Interviewer: The target is a WXG100 family type VII secretion target from Nocardia: MPTPIEVLNWDVSGLQAVADNATRIAEAIITASNTMHGTIYSLGWKGDARSAAEGRADREQAQMRAIATAYDDLSTACAGAARDMAHAISEIRTILQHYVALPVTVGDDWSISGARGHGA

The starting design is a 90-residue minibinder: MSEKEKLEEFLEALSKILDELYDSFEKAEKAFDSVKKKLKELASDDEEDRESAELRIKILERFKKKMDKILSIVEELLEVLKAKLEAEKS

A model of the two together, with the target as the first chain:
């Protein structure tokens, strides 16, 4: 179980890095998909070969676009989790700082006790 | 406000914050699984894409494992805080 100090030191940068990378991957997939699709349509296929090539290009583009959408959803979810984690840390810090103004302590097990412990 | 009431308010505020964080991480976990599923489909359907898809899946699983550790820690803390809150109400 994490202590209050451990929670306040949680690192959110990994989640944001994944979100940024997922966006970059989605963009690269879209660009590659459009280039591949356009290249196949420009090759001058004829007859049944043309229908087969264009059908395959359309199916590949749809699959790649579905993958890019999943990466965009991952980016959104990871960026949201990073923001929510940073916000939670900030709120927990504010709650803990409230008790600095009171004669209480918050223990490593999240217990609250009065300042009547042993002291000088 | 009594000392008991302050403790209950503290535990309730923390539990609410952590419940919301848990929900965010759960959404991220589902998004990871969705990408992984799509990459596995690609790896099955096209040999030319197999190596690239498998590499991307390994990268995703490594990061998902780190995120799952955080999710487990949040869940453990929530269980402890809810048990403390229930004990205070008895």

How does it sit?

Designer: Its two helices lie along a largely hydrophobic face of the target. The first runs from the target's Tyr99 and Trp110 to Ile67, while the second returns past Val18 toward Met1. Every structure and binding effect here is computed, not measured.

Interviewer: What about alanine in place of the binder's Leu7?

Designer: Leu7, in the first helix, rests against the target's Ile112. The replacement is predicted to be advantageous, and this design becomes the parent. Ala7 only grazes Ile112. A like-charge approach between binder Asp49 and target Glu60 disappears, but far away, so the cause is unclear.

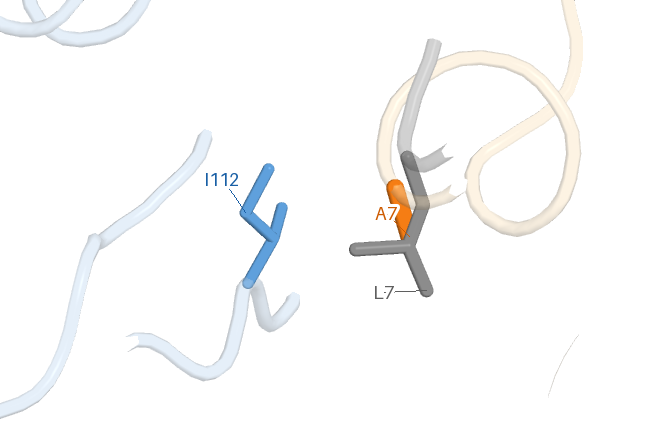
Alanine (orange) in place of Leu7 (gray), beside the target's Ile112 (blue). These views use one predicted model apiece and draw its polar contacts as dashes; the text follows the consensus of the predictions, so the two can differ.

Interviewer: And aspartate in place of Phe10, methionine in place of Leu14 and valine in place of Leu21?

Designer: In the first helix, Phe10 nestles among the target's Ile95, Leu96, Tyr99, Val106, Trp110 and Ile112. Leu14 meets Ile92 and Trp110, and Leu21 meets Asp84 and Met85. The trio is predicted to be tolerated, without gain, so the parent stays. Asp10 keeps only Ile95 and Tyr99, hydrogen-bonding to the latter; Met14 adds Ile95, and Val21 loses Met85. Gains may offset losses.

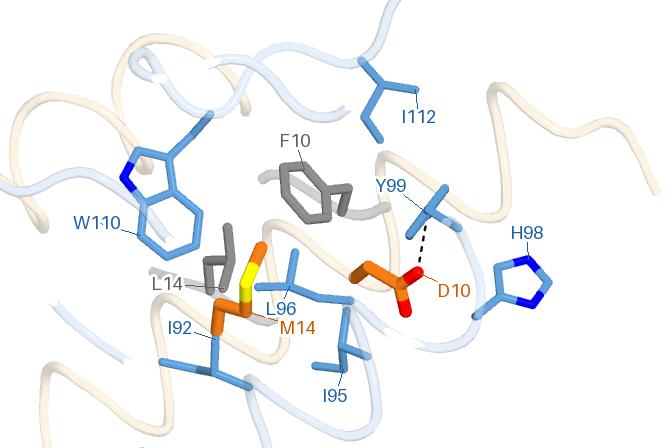
Aspartate in place of Phe10 and methionine in place of Leu14, near target Ile92, Ile95, Tyr99 and Trp110.

Interviewer: How about tyrosine in place of Leu42, methionine in place of Ile70 and alanine in place of Ile73?

Designer: Leu42, late in the first helix, touches the target's Ile67. In the second, Ile70 has no steady contact in this parent, and Ile73 touches target Pro2. Predicted to be advantageous, the combination becomes the parent. Tyr42 keeps Ile67, adds Gln63 and hydrogen-bonds to Glu60. Met70 reaches Trp10 and Met85, while Ala73 retains Pro2. Longer reach plausibly helps, though no single replacement can be credited.

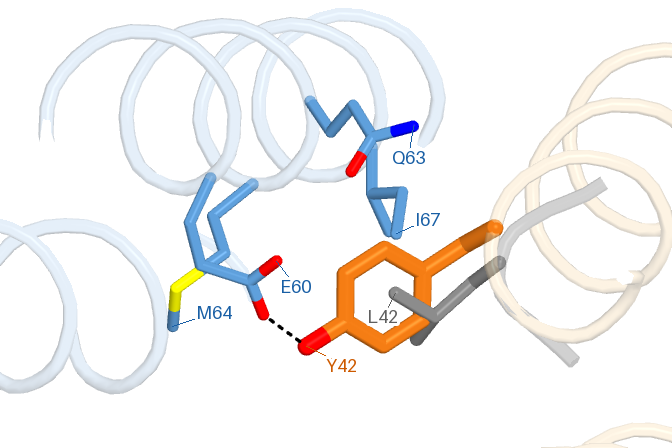
Tyrosine in place of Leu42, with target Glu60, Gln63 and Ile67.

Interviewer: What of leucine in place of Ala31 and histidine in place of Tyr42?

Designer: Ala31 touches the target's Leu74, and Tyr42 holds Glu60, Gln63 and Ile67. The pair is predicted to be tolerated, leaving the parent unchanged. Leu31 adds target Asp73, and His42 keeps the same partners and hydrogen bond, suggesting either polar ring suits this spot.

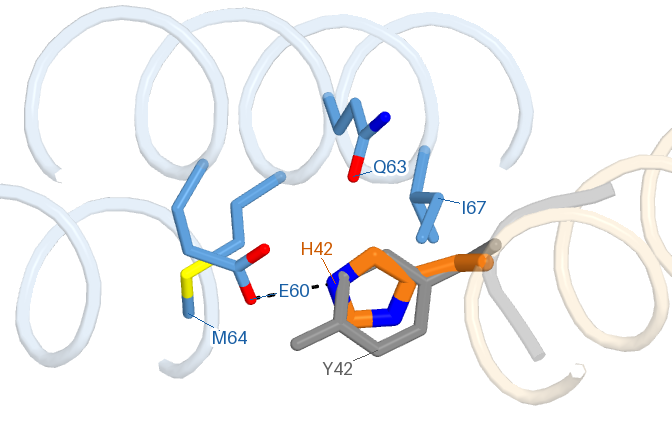
Histidine in place of Tyr42, with target Glu60, Gln63 and Ile67.

Interviewer: Leucine in place of Met70?

Designer: Met70 lies against the target's Trp10 and Met85. Leucine is predicted to be neutral, and methionine stays. Both touch the same residues, so the sulfur seems dispensable.

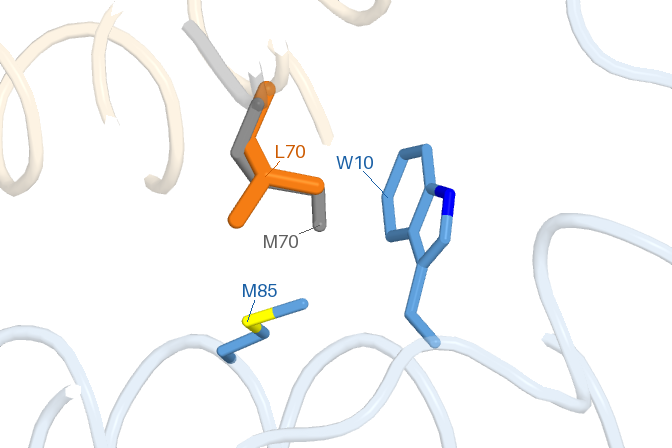
Leucine in place of Met70, beside target Trp10 and Met85.

Interviewer: And methionine in place of Ala28, phenylalanine in place of Ser34 and isoleucine in place of Lys38?

Designer: Midway along the first helix, Ala28 meets the target's Ala77, Ser34 skims Ala70, and Lys38 leans on Ile67 and Ala70. These are predicted to be tolerated but are not carried forward. Met28 adds Leu15, Cys78 and Ala81, Phe34 covers Ala70, and Ile38 trades Ala70 for Ala66. The binder's Tyr42 loses Glu60, however, perhaps cancelling the extra hydrophobic packing.

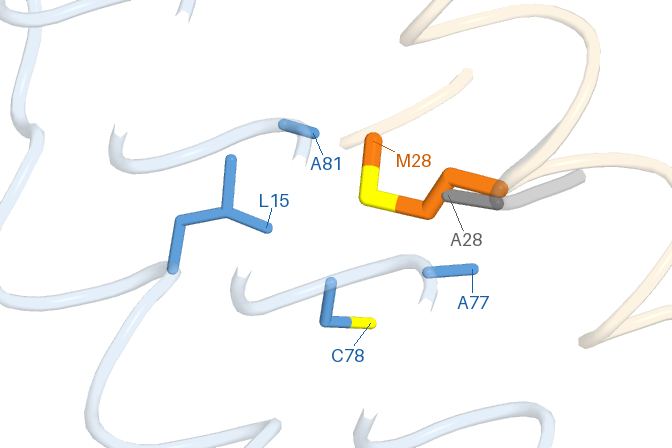
Methionine in place of Ala28, among target Leu15, Ala77, Cys78 and Ala81.

Interviewer: What does isoleucine in place of Glu3 do?

Designer: Glu3, near the binder's tip, brushes the target's Arg116 and Gly117. No real change is predicted, so the parent stands. Ile3 merely brushes Val104, Ile112 and Gly114 instead, probably too lightly to matter.

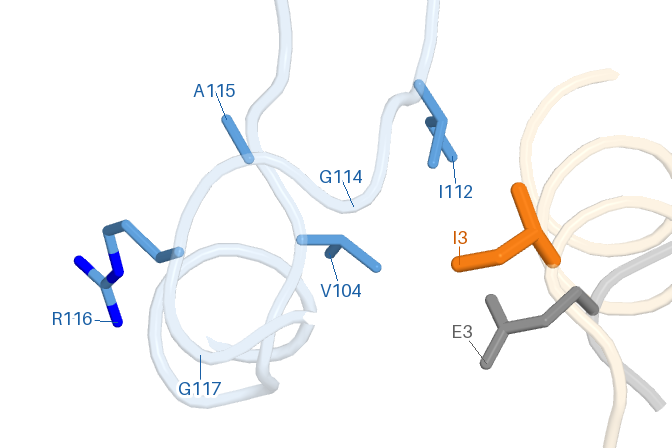
Isoleucine in place of Glu3, near target Val104, Ile112, Gly114, Arg116 and Gly117.

Interviewer: Valine in place of Leu81?

Designer: Leu81, late in the second helix, sits against the target's Trp110. Valine is predicted to be tolerated, though leucine remains. The shorter side chain has no lasting target contact, possibly at little cost because the binder's Leu14 and Leu77 also cover Trp110.

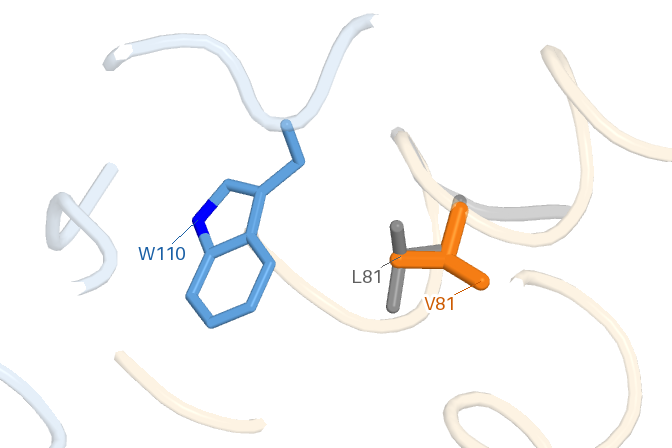
Valine in place of Leu81, near target Trp110.

Interviewer: How about tyrosine in place of Lys4 and phenylalanine in place of Leu39?

Designer: Both are in the first helix, where Lys4 has no steady partner and Leu39 grazes the target's Ile67 and Tyr71. Together they are predicted to be damaging and are dropped. Tyr4 finds no partner either. Phe39 presses on Ile67 and Tyr71, but binder Lys38 loses Ile67 and Tyr42 loses Glu60. The ring may crowd its neighbours, although that hydrogen bond was lost earlier without a net penalty and Tyr4 could contribute.

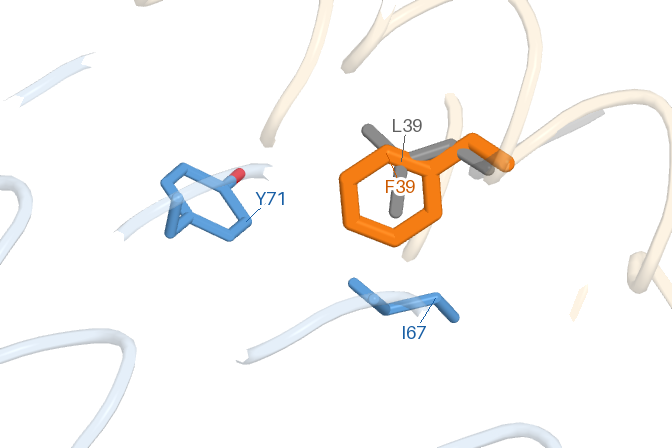
Phenylalanine in place of Leu39, against target Ile67 and Tyr71.

Interviewer: Methionine in place of Phe10?

Designer: Phe10 spans the target's hydrophobic patch from Ile95 to Ile112. The replacement is predicted to be tolerated, and the parent is retained. Met10 keeps Tyr99, Val106 and Ile112, while binder Leu14 picks up Ile95, perhaps compensating.

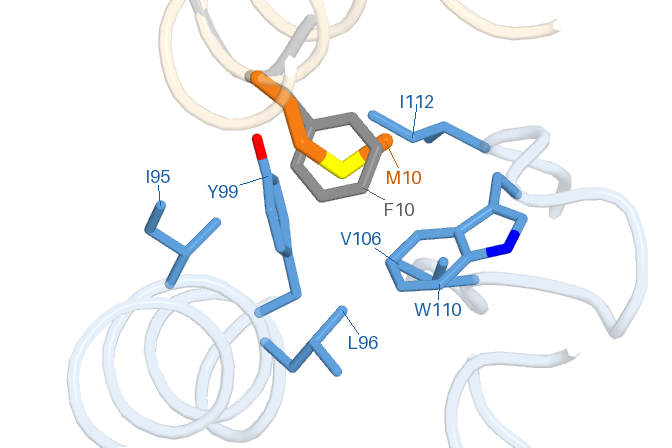
Methionine in place of Phe10, near target Tyr99, Val106 and Ile112.

Interviewer: And isoleucine in place of Phe10?

Designer: It removes the same ring from that patch. Again the prediction is neutral, and phenylalanine stays. Ile10 touches only the target's Tyr99 and Ile112, so the ring's broad coverage appears unnecessary.

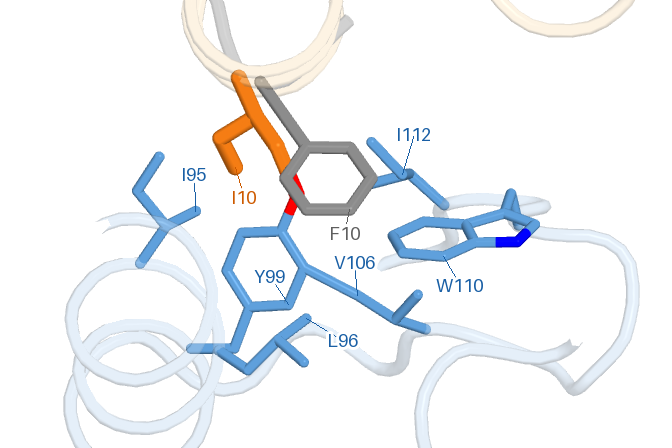
Isoleucine in place of Phe10, near target Tyr99 and Ile112.

Interviewer: What about tyrosine in place of Leu11 and glutamine in place of Phe63?

Designer: Leu11, in the first helix, makes no steady contact; Phe63, in the second, touches the target's Val18. This design is predicted to be advantageous and takes over as parent. Tyr11 lies against target Ile112 and hydrogen-bonds to the backbone of Trp110, while Gln63 retains Val18. Binder Lys84 exchanges its salt bridge with Asp109 for contact with Trp110. Tyrosine's hydroxyl reaching the target's strand is a plausible reason, but glutamine may share the credit.

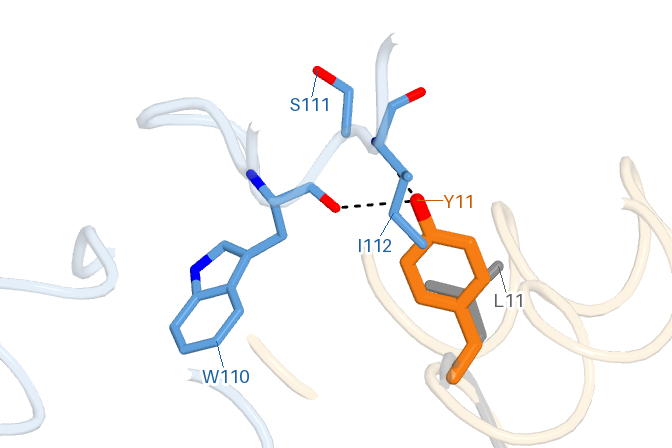
Tyrosine in place of Leu11, beside target Trp110, Ser111 and Ile112.

Interviewer: Leucine in place of each of Glu3, Ile17 and Phe25?

Designer: Glu3 now lacks a steady partner. Ile17 meets the target's Ala88, Glu91 and Ile92, and Phe25 meets Ala81 and Met85. The set is predicted to be tolerated and is not kept. Leu3 and Leu25 make only glancing contacts, and Leu17 loses Ile92. Small gains elsewhere, such as binder Phe10 touching Trp110, may balance this.

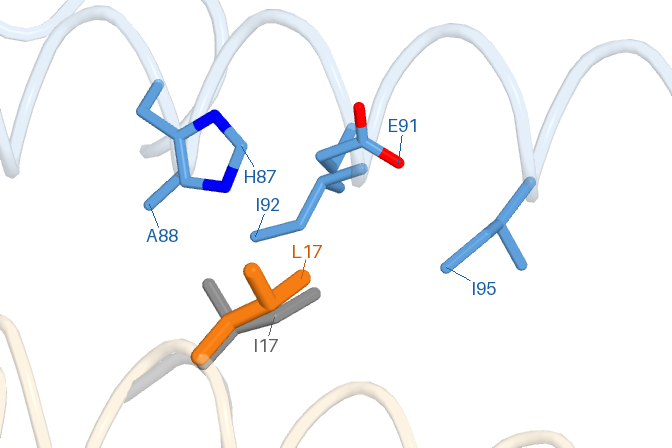
Leucine in place of Ile17, near target Ala88, Glu91 and Ile92.

Interviewer: And leucine in place of Phe25 with arginine in place of Lys38?

Designer: Phe25 covers the target's Ala81 and Met85, and Lys38 touches Ile67. With no predicted change, the parent holds. Leu25 again sits loosely, and Arg38 adds Ala66. Those nonpolar neighbours presumably use arginine's carbon chain rather than its charge.

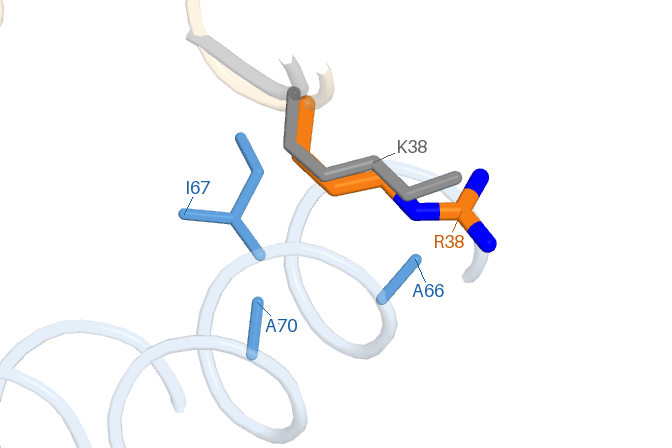
Arginine in place of Lys38, beside target Ala66, Ile67 and Ala70.

Interviewer: Arginine in place of Lys84?

Designer: Lys84, near the second helix's end, rests on the target's Trp110. Arginine is predicted to be tolerated, and lysine stays. Arg84 touches Ser111 and forms a salt bridge and a backbone hydrogen bond with Asp109. Water may compete for these bonds, limiting their value.

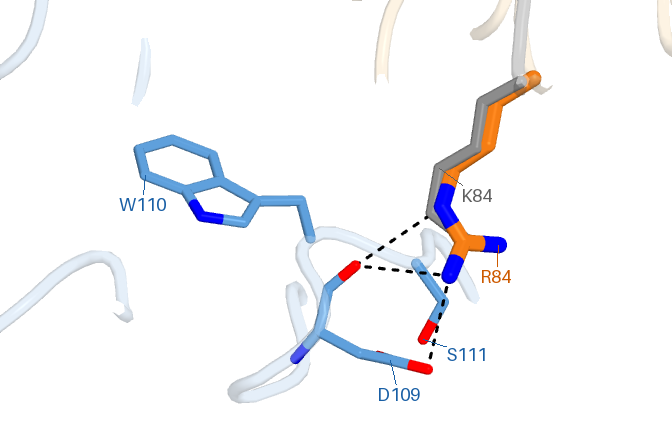
Arginine in place of Lys84, with target Asp109, Trp110 and Ser111.

Interviewer: How about arginine in place of Tyr42, phenylalanine in place of Leu60 and proline in place of Leu77?

Designer: Tyr42 holds the target's Glu60, Gln63 and Ile67. In the second helix, Leu60 skims Tyr71 and Leu74, and Leu77 contacts Met1, Pro2 and Trp110. The design is predicted to be severely damaging and is discarded. Arg42 forms a salt bridge with Glu60 and a hydrogen bond with Gln63, Phe60 hardly reaches Tyr71, and Pro77 keeps only Pro2. Proline, which disrupts helical hydrogen bonding, is the likeliest cause, though its effect is not isolated.

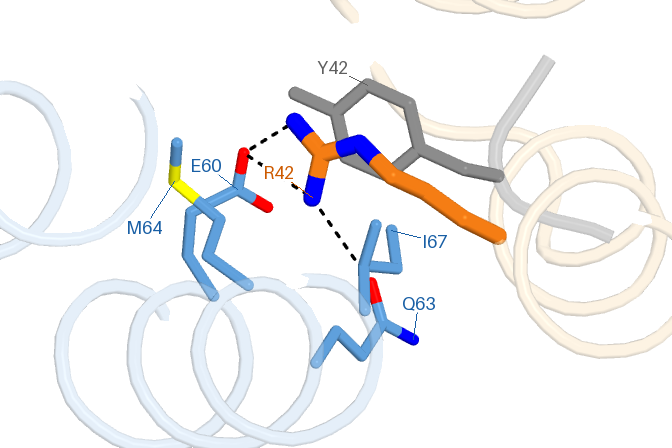
Arginine in place of Tyr42, with target Glu60, Gln63 and Ile67.

Interviewer: Which design is best overall?

Designer: The parent carrying Ala7, Tyr11, Tyr42, Gln63, Met70 and Ala73: MSEKEKAEEFYEALSKILDELYDSFEKAEKAFDSVKKKLKEYASDDEEDRESAELRIKILERQKKKMDKMLSAVEELLEVLKAKLEAEKS

It is predicted to be far better than the start, with a confidently modelled interface.

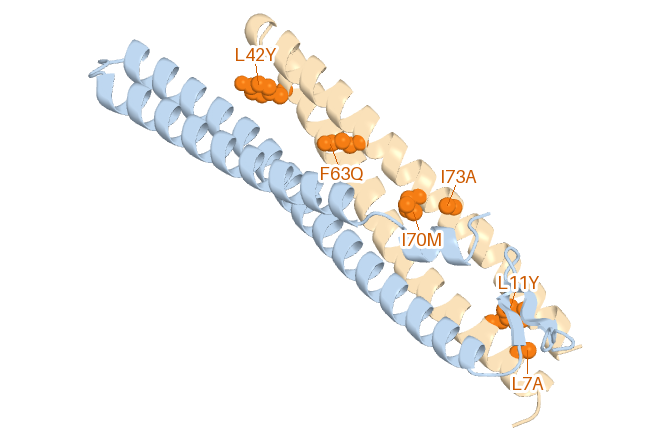
The final complex, with the target pale blue, the binder pale orange and side chains differing from the start as orange spheres.

Interviewer: What does this target want from a binder?

Designer: The predictions favor a hydrophobic stripe along binder positions 10, 14, 17, 21, 25, 32 and 35, supported by 70, 74 and 77. Positions 10 and 25 accept smaller side chains. Polar rings suit both ends: tyrosine at 11 for the target's Trp110 backbone, and tyrosine or histidine at 42 for its Glu60. They also favor alanine at 7, and methionine or leucine at 70 against target Trp10 and Met85. Extra bulk around 28 to 34 and arginine at 84 bring no predicted gain. Avoid proline at 77 and be wary of a large ring at 39, remembering that both come from combined replacements.